Nanobody substitutions against a polymerase beta nucleotidyltransferase domain

An asparagine on a target helix marked the spot where the nanobody's CDR1 and CDR3 loops converged. The target was a polymerase beta nucleotidyltransferase domain-containing protein from unclassified Bacteroidota. Every structure here was predicted and every binding outcome inferred from those models; nothing was measured.

Target sequence: MEKRIFKKINTMNQEDENLDTIRMAASLSLPNIGIILFGSRAGNNARSYSDYDLLIVVKDTMETTAKMRYKQLLRKILAKSGIMSDIFIESEEEIKIKSQLPGHIIKIAINEGIRI

Starting nanobody (VHH): QVQLVESGGGSVQAGGSLRLSCAASGNTDSVKAFGWFRQGPGKEREGVASIITIVDVTYYTDSVKGRFTISQDNAKNTIYLQMNSLKPEDTAMYFCAGMERISADILSVDGYRYWGRGTQVTVSS

This is the structural model for those sequences.
Amino acid sequence: MEKRIFKKINTMNQEDENLDTIRMAASLSLPNIGIILFGSRAGNNARSYSDYDLLIVVKDTMETTAKMRYKQLLRKILAKSGIMSDIFIESEEEIKIKSQLPGHIIKIAINEGIRI
Amino acid sequence: QVQLVESGGGSVQAGGSLRLSCAASGNTDSVKAFGWFRQGPGKEREGVASIITIVDVTYYTDSVKGRFTISQDNAKNTIYLQMNSLKPEDTAMYFCAGMERISADILSVDGYRYWGRGTQVTVSS
């Protein structure tokens, strides 16, 4: 019992630090963003080795080239901190459309995700 | 188990405004979207406006675009419908509804599990 409690506390502290790192890194070059964590890290089946699936919500639709540059930079910053990530960037208007499409990953993010 | 209670209905002249409120209680974290629906006499219940709360994204039926605004106050677990430039054809019983999982058509009744009892809106010429 003490080993399980000690391990659980240590796991929580590391995940809290990872979330803080994600918040800081994601906000470096984009103001007023939302961050939705989804996938296995958001659910009951969270595992310490799973990628962080991240939906970054922005106010205004970004051009594809700008999205790619931001994703690459954010992924690189997080990887240096030991955080492997899959990053999706969508404006409110893009989410409005994509959340209505059957099987779309954005619908999964909304249904299963948590705001961090 | 989520309870929804609407308020703010009433009678108003054409061109007027009303604000409806929907107070949510119970396991409200399980609700991913809220919607406002309306039903006129002899008509089927139709979607008016809905909101995906975690991302604050809104949807409107064509006949209310530019006139109605759905919004939320997460601290109060309350959803609002601001109704401006009201027309006699807006006369209906208005219902608040909650959806646990986003379906393909957020303005359709089919995906909504939780329903309030409704509040009457009457718009006279």

Numbering ran sequentially along each chain, without an antibody scheme. In the starting model, that asparagine, target N111, met binder K32 of CDR1 and R101 and I102 of CDR3. Binder R101 also formed a salt bridge with target E112, and binder I106 rested against target Q100. In CDR2, binder I52, I54 and V55 covered a hydrophobic patch of target I36, I95, I110 and I114, while binder V57 and Y59 lay along the target helix running through E92 to Q100. Each variant was made from, and compared with, the best design up to that point, here called the working design.

Variant 1. V57E, in CDR2, was classified as affinity-reducing in the prediction. The valine had packed against target E92, I95 and K96, whereas the glutamate variant could not be placed on the target with confidence. A carboxylate here probably faced both repulsion from target E92 and the cost of shedding water beside I95. The starting sequence remained the working design.

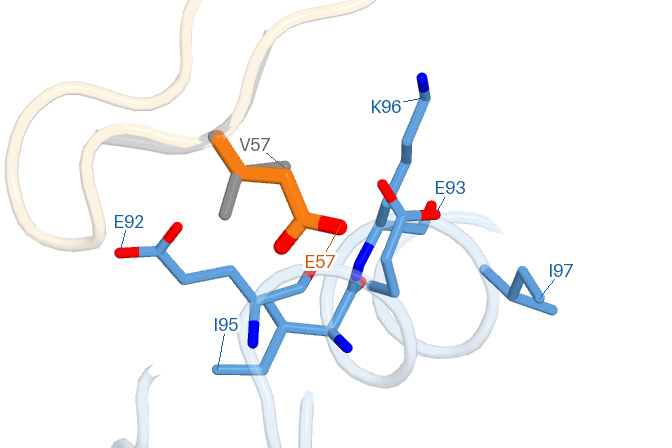
V57E laid onto the earlier design's pose near target E92, I95 and K96, with the old side chain gray, the new one orange and target residues blue. In every panel, a dashed line is a polar contact in that particular model; the text goes by what most predictions agree on, which may be fewer bonds.

Variant 2. S103G, in CDR3, set against the working design, gave a much stronger predicted binder. Serine and glycine alike only grazed target K107, so the contacts did not explain the gain. One possibility was an effect on loop shape, since the two residues prefer different backbone angles. S103G was carried forward.

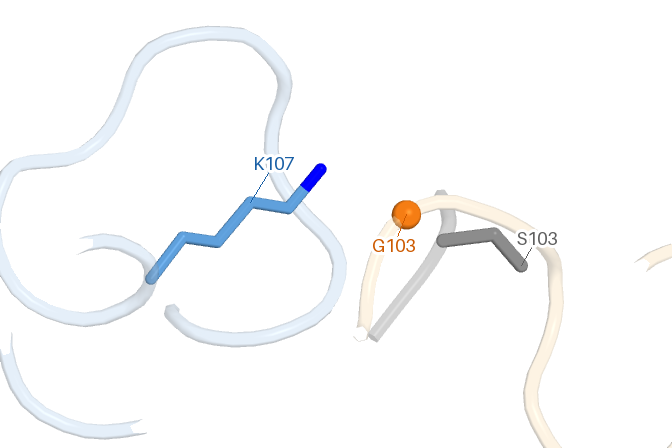
S103G beside target K107.

Variant 3. For V57I, computed affinity was similar to that of the working design. Isoleucine, another beta-branched hydrophobic residue, met the same target E92, I95 and K96 as valine. Elsewhere, binder V55 lost its packing against target I95, and binder I102 its packing against target N111. The extra carbon seemed to be accommodated without net benefit, and V57 was kept.

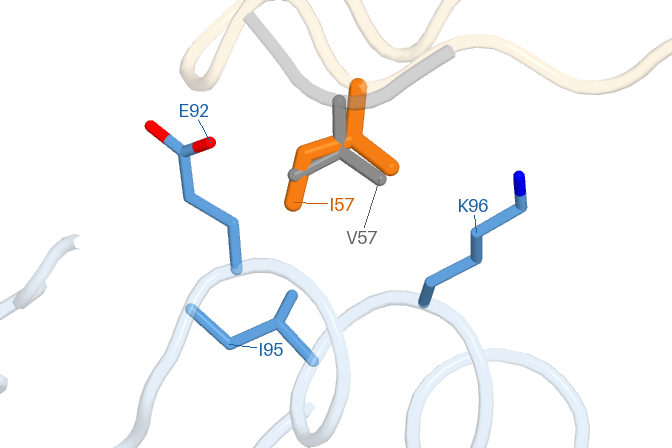
V57I with target E92, I95 and K96.

Variant 4. I102V and A104D, made together in CDR3, were predicted to be affinity-enhancing. Binder residue 102 kept its backbone hydrogen bond to target N111, while its packing moved from N111 to I110. Binder A104 had only brushed target Q100, but D104 formed a salt bridge with target K107. Both the charge pairing and the reseated smaller side chain were plausible contributors, and neither was tested alone. Both substitutions joined G103 in the working design.

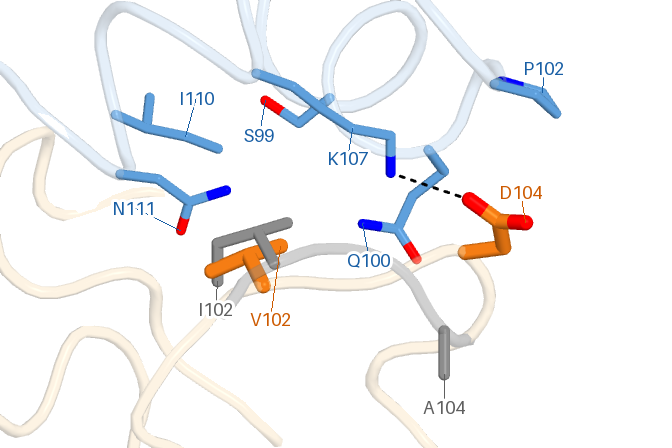
I102V and A104D among target Q100, K107, I110 and N111.

Variant 5. The CDR2 substitution Y59E was modelled as a far weaker binder than the working design. The tyrosine had hydrogen-bonded to the backbone of target K96 and lain against K96 and Q100; with glutamate, no reliable binding arrangement emerged. Glutamate offers neither a flat ring nor a hydroxyl donor, and the site probably depended on that combination. Y59 stayed.

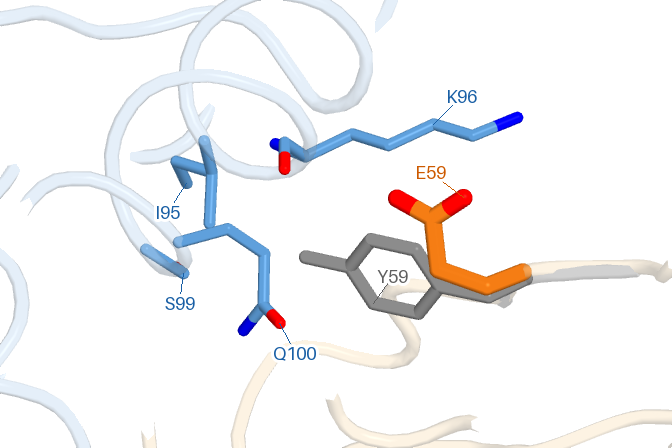
Y59E superposed on the earlier design's pose, with target I95, K96, S99 and Q100.

Variant 6. With I52N and Y59I, both in CDR2, expected affinity was far lower. Binder I52 had contacted target I110, and binder Y59 had engaged target K96 and Q100, but the variant's placement was too uncertain to assign new contacts. Asparagine brought a polar amide to a hydrophobic spot, and isoleucine lacked the tyrosine's reach and hydroxyl. The loss could not be divided between them, and neither was kept.

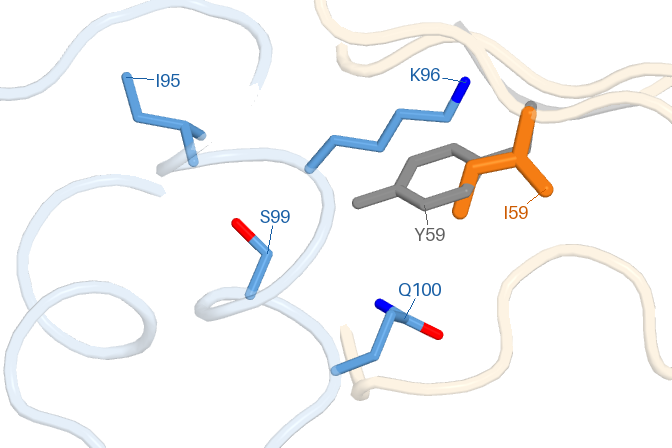
Y59I overlaid on the earlier design's pose, near target I95, K96, S99 and Q100.

Variant 7. V57I, now in the background containing V102 and D104, was classed as affinity-neutral by the prediction. Either side chain packed against target E92, I95 and K96. Binder T58 gained a backbone hydrogen bond to target K96, while binder V55 lost its packing against target I95 and I110. The larger residue appeared to trade contacts among its neighbours, and the working design again retained valine.

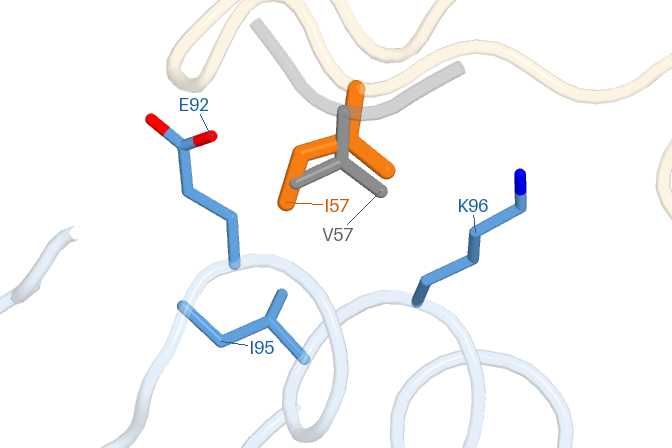
V57I next to target E92, I95 and K96.

Variant 8. G103P, compared with the working design, gave a stronger predicted binder. The glycine backbone had by then been hydrogen-bonded to target Q100 and K107; proline, which has no backbone NH, kept only the bond to Q100. Binder T58 gained a backbone hydrogen bond to target K96, and binder V102 shifted its packing from target I110 to K107. Binder I52 and I54 lost their packing against target I110 and G113, respectively. This mixed exchange gave no clear explanation, though the proline ring may have held CDR3 in a shape suited to binding. P103 was carried forward with V102 and D104.

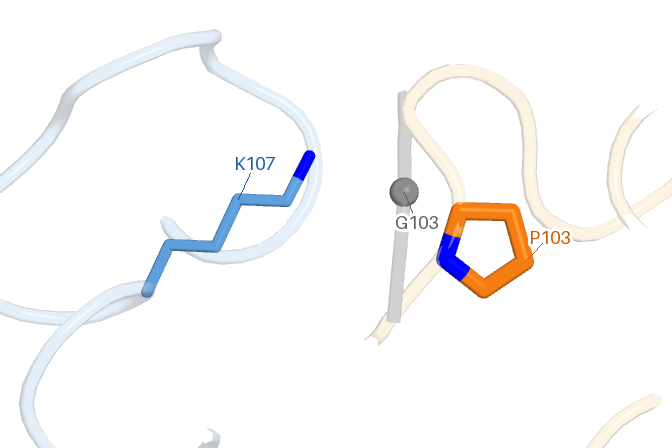
G103P beside target K107.

Variant 9. For T28I, in CDR1, modelled affinity was about the same as the working design's. Neither threonine nor isoleucine made lasting contact with the target. The added hydrophobic surface presumably had nothing to be buried against, and the substitution was not adopted.

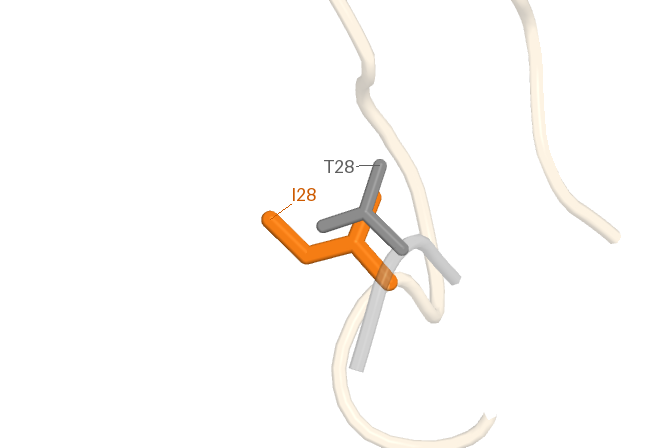
T28I, with no target residue near enough to be drawn.

Variant 10. R101I, in CDR3, was predicted to be affinity-reducing. Both residues packed against target N111, so the direct contacts did not account for the drop. The arginine's salt bridge to target E112, seen in the starting model, was absent from the working design, but a looser attraction between the charges may still have helped. R101 was retained.

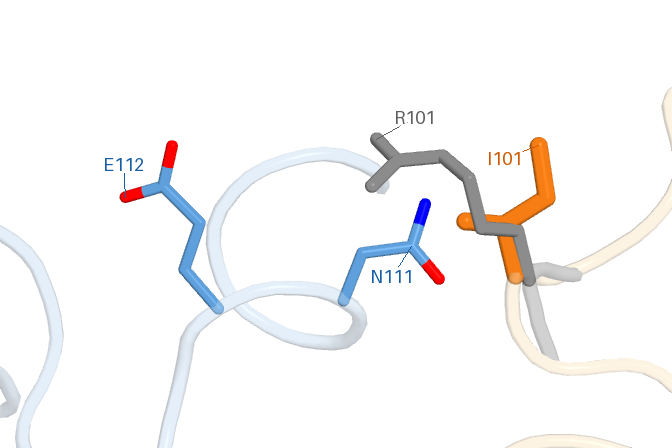
R101I with target N111 and E112.

Variant 11. I54M in CDR2 with V102A in CDR3 gave a weaker predicted binder than the working design. Methionine preserved the isoleucine's packing against target I36, I110 and I114 and its backbone hydrogen bond to R115, and added packing against target G113 and R115. Alanine kept the backbone bond to target N111 but lost the valine's bond to K107 and its packing against both. Binder I52 regained target I110, while binder P103 lost its bond to target Q100. A loosened CDR3 may have outweighed the wider CDR2 contact, although the substitutions were not separated. Both were discarded.

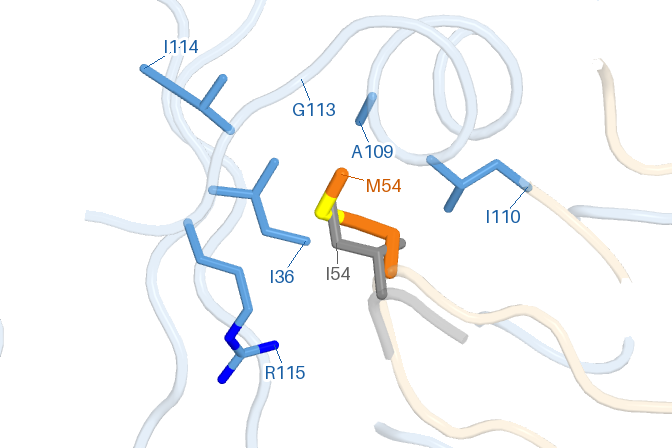
I54M among target I36, I110, G113, I114 and R115.

Variant 12. With Y59F, computed affinity fell far below that of the working design. Phenylalanine still lay against target K96 and Q100, but the hydrogen bond to the K96 backbone was gone. Because the two residues differ only by a hydroxyl, this was the clearest evidence that the bond mattered and that ring packing alone could not replace it. The tyrosine was kept.

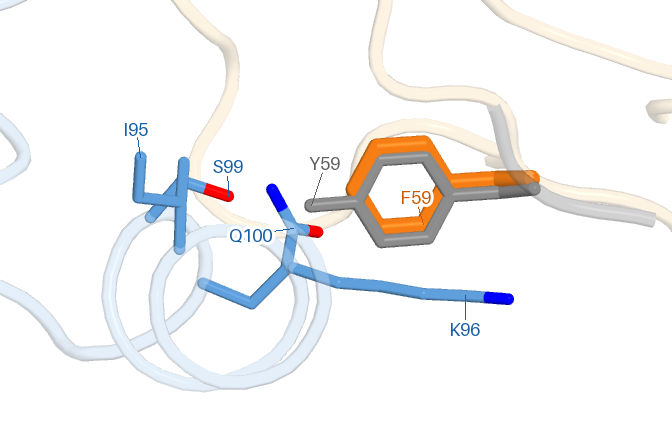
Y59F alongside target I95, K96, S99 and Q100.

Variant 13. R101F received an affinity-reducing prediction. Arginine had packed against target N111, whereas phenylalanine made only glancing contact with it. An aliphatic and an aromatic replacement had now both fared worse, which suggested that a long, flexible, positive side chain suited this polar spot beside target E112. The working design was unchanged.

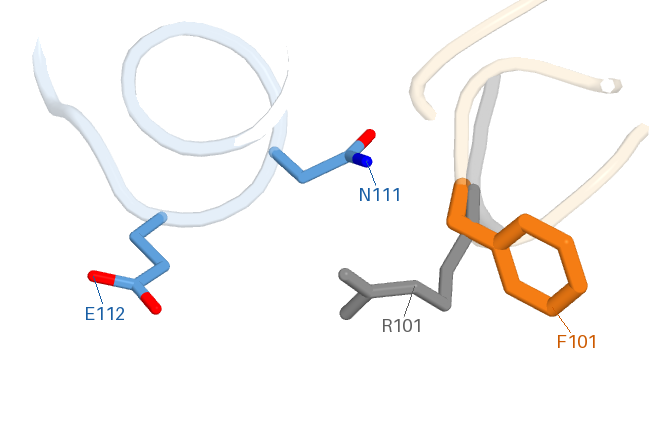
R101F near target N111 and E112.

Variant 14. D105F, in CDR3, was expected to bind more weakly than the working design. Aspartate and phenylalanine each only skimmed target Q100, leaving the result unexplained by contacts. The aspartate may have supported the loop's conformation, or the ring may have been left unfavorably exposed to water. D105 stayed.

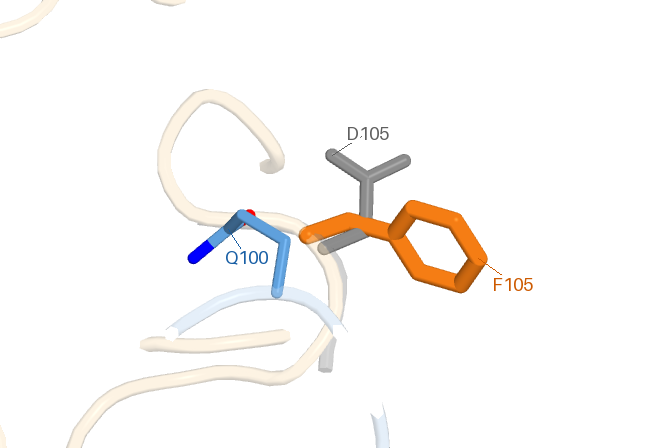
D105F beside target Q100.

Variant 15. For P103N, predicted affinity was lower than the working design's. Asparagine kept the backbone hydrogen bond to target Q100. Binder I52 and I54 regained their packing against target I110 and G113, respectively, and binder V102 moved from target K107 back to I110. These shifts reversed the packing changes that had arrived with proline, consistent with position 103 acting through loop geometry. P103 was retained.

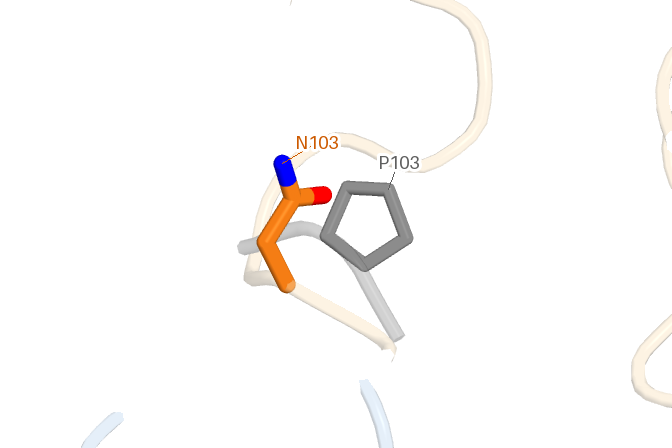
P103N, with no target residue within drawing distance.

Variant 16. I54L and T58S, both in CDR2, were together modelled as affinity-reducing. Leucine maintained the packing against target I36, I110 and I114 and the backbone bond to R115, and also reached G113. Serine kept the threonine's backbone bond to target K96. Binder I52 and V102 picked up target I110, while binder V57 lost target E92. The contacts offered no clear cause. Each substitution removed a beta-branched residue, which might have relaxed the CDR2 backbone, but neither was isolated. Neither was carried forward.

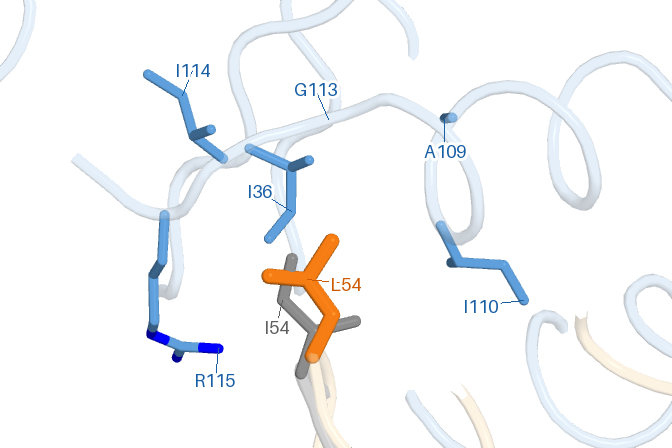
I54L among target I36, I110, G113, I114 and R115.

Variant 17. T58W in CDR2 with V102W in CDR3, set against the working design, gave a far weaker predicted binder. Binder T58 had made a backbone hydrogen bond to target K96, and binder V102 had both packed against and backbone-bonded to target K107 and N111. With the tryptophans, the model found no dependable docking. Bulky indoles could have kept the binder's backbone from approaching the target helices, though either or both might have been responsible. The pair was dropped.

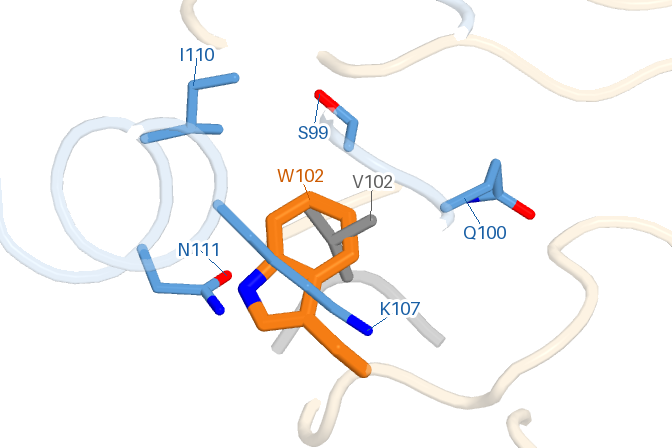
V102W placed on the earlier design's pose, with target Q100, K107, I110 and N111.

The best design overall was variant 8, which differed from the start by I102V, S103P and A104D. It was predicted to bind far more strongly than the starting nanobody, and its interface was modelled with moderate confidence.

Final nanobody: QVQLVESGGGSVQAGGSLRLSCAASGNTDSVKAFGWFRQGPGKEREGVASIITIVDVTYYTDSVKGRFTISQDNAKNTIYLQMNSLKPEDTAMYFCAGMERVPDDILSVDGYRYWGRGTQVTVSS

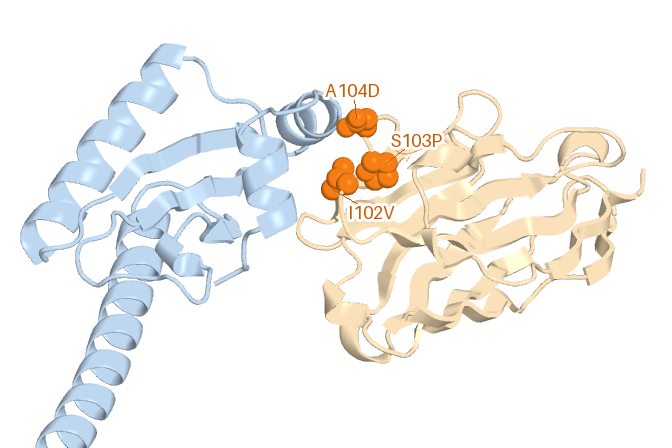
The whole final complex, with the target pale blue, the binder pale orange and the side chains that differ from the start as orange spheres.

The predictions favored a binder that combined hydrophobic packing with backbone hydrogen bonds across CDR2 and CDR3. The clearest requirement was tyrosine at binder position 59, its ring against target K96 and Q100 and its hydroxyl on the K96 backbone. Binder I54 and V55 covered the target's isoleucine patch, and position 57 accepted valine or isoleucine. In CDR3, the models preferred arginine at 101 beside target N111 and proline at 103. They also preferred, as a pair, a compact valine at 102 against target K107 and N111 and an aspartate at 104 opposite the charge of K107.

The predictions argued against removing the binder's Y59 hydroxyl, placing glutamate at 57 or 59, using isoleucine or phenylalanine at 101, or using phenylalanine at 105. Asparagine at 52, methionine or leucine at 54, serine or tryptophan at 58, and alanine or tryptophan at 102 were disfavored only within pairs, so those cautions were less certain. Added contacts alone did not reliably raise predicted affinity; the gains all came from positions 102 to 104, where loop shape and charge pairing appeared to matter more than bulk.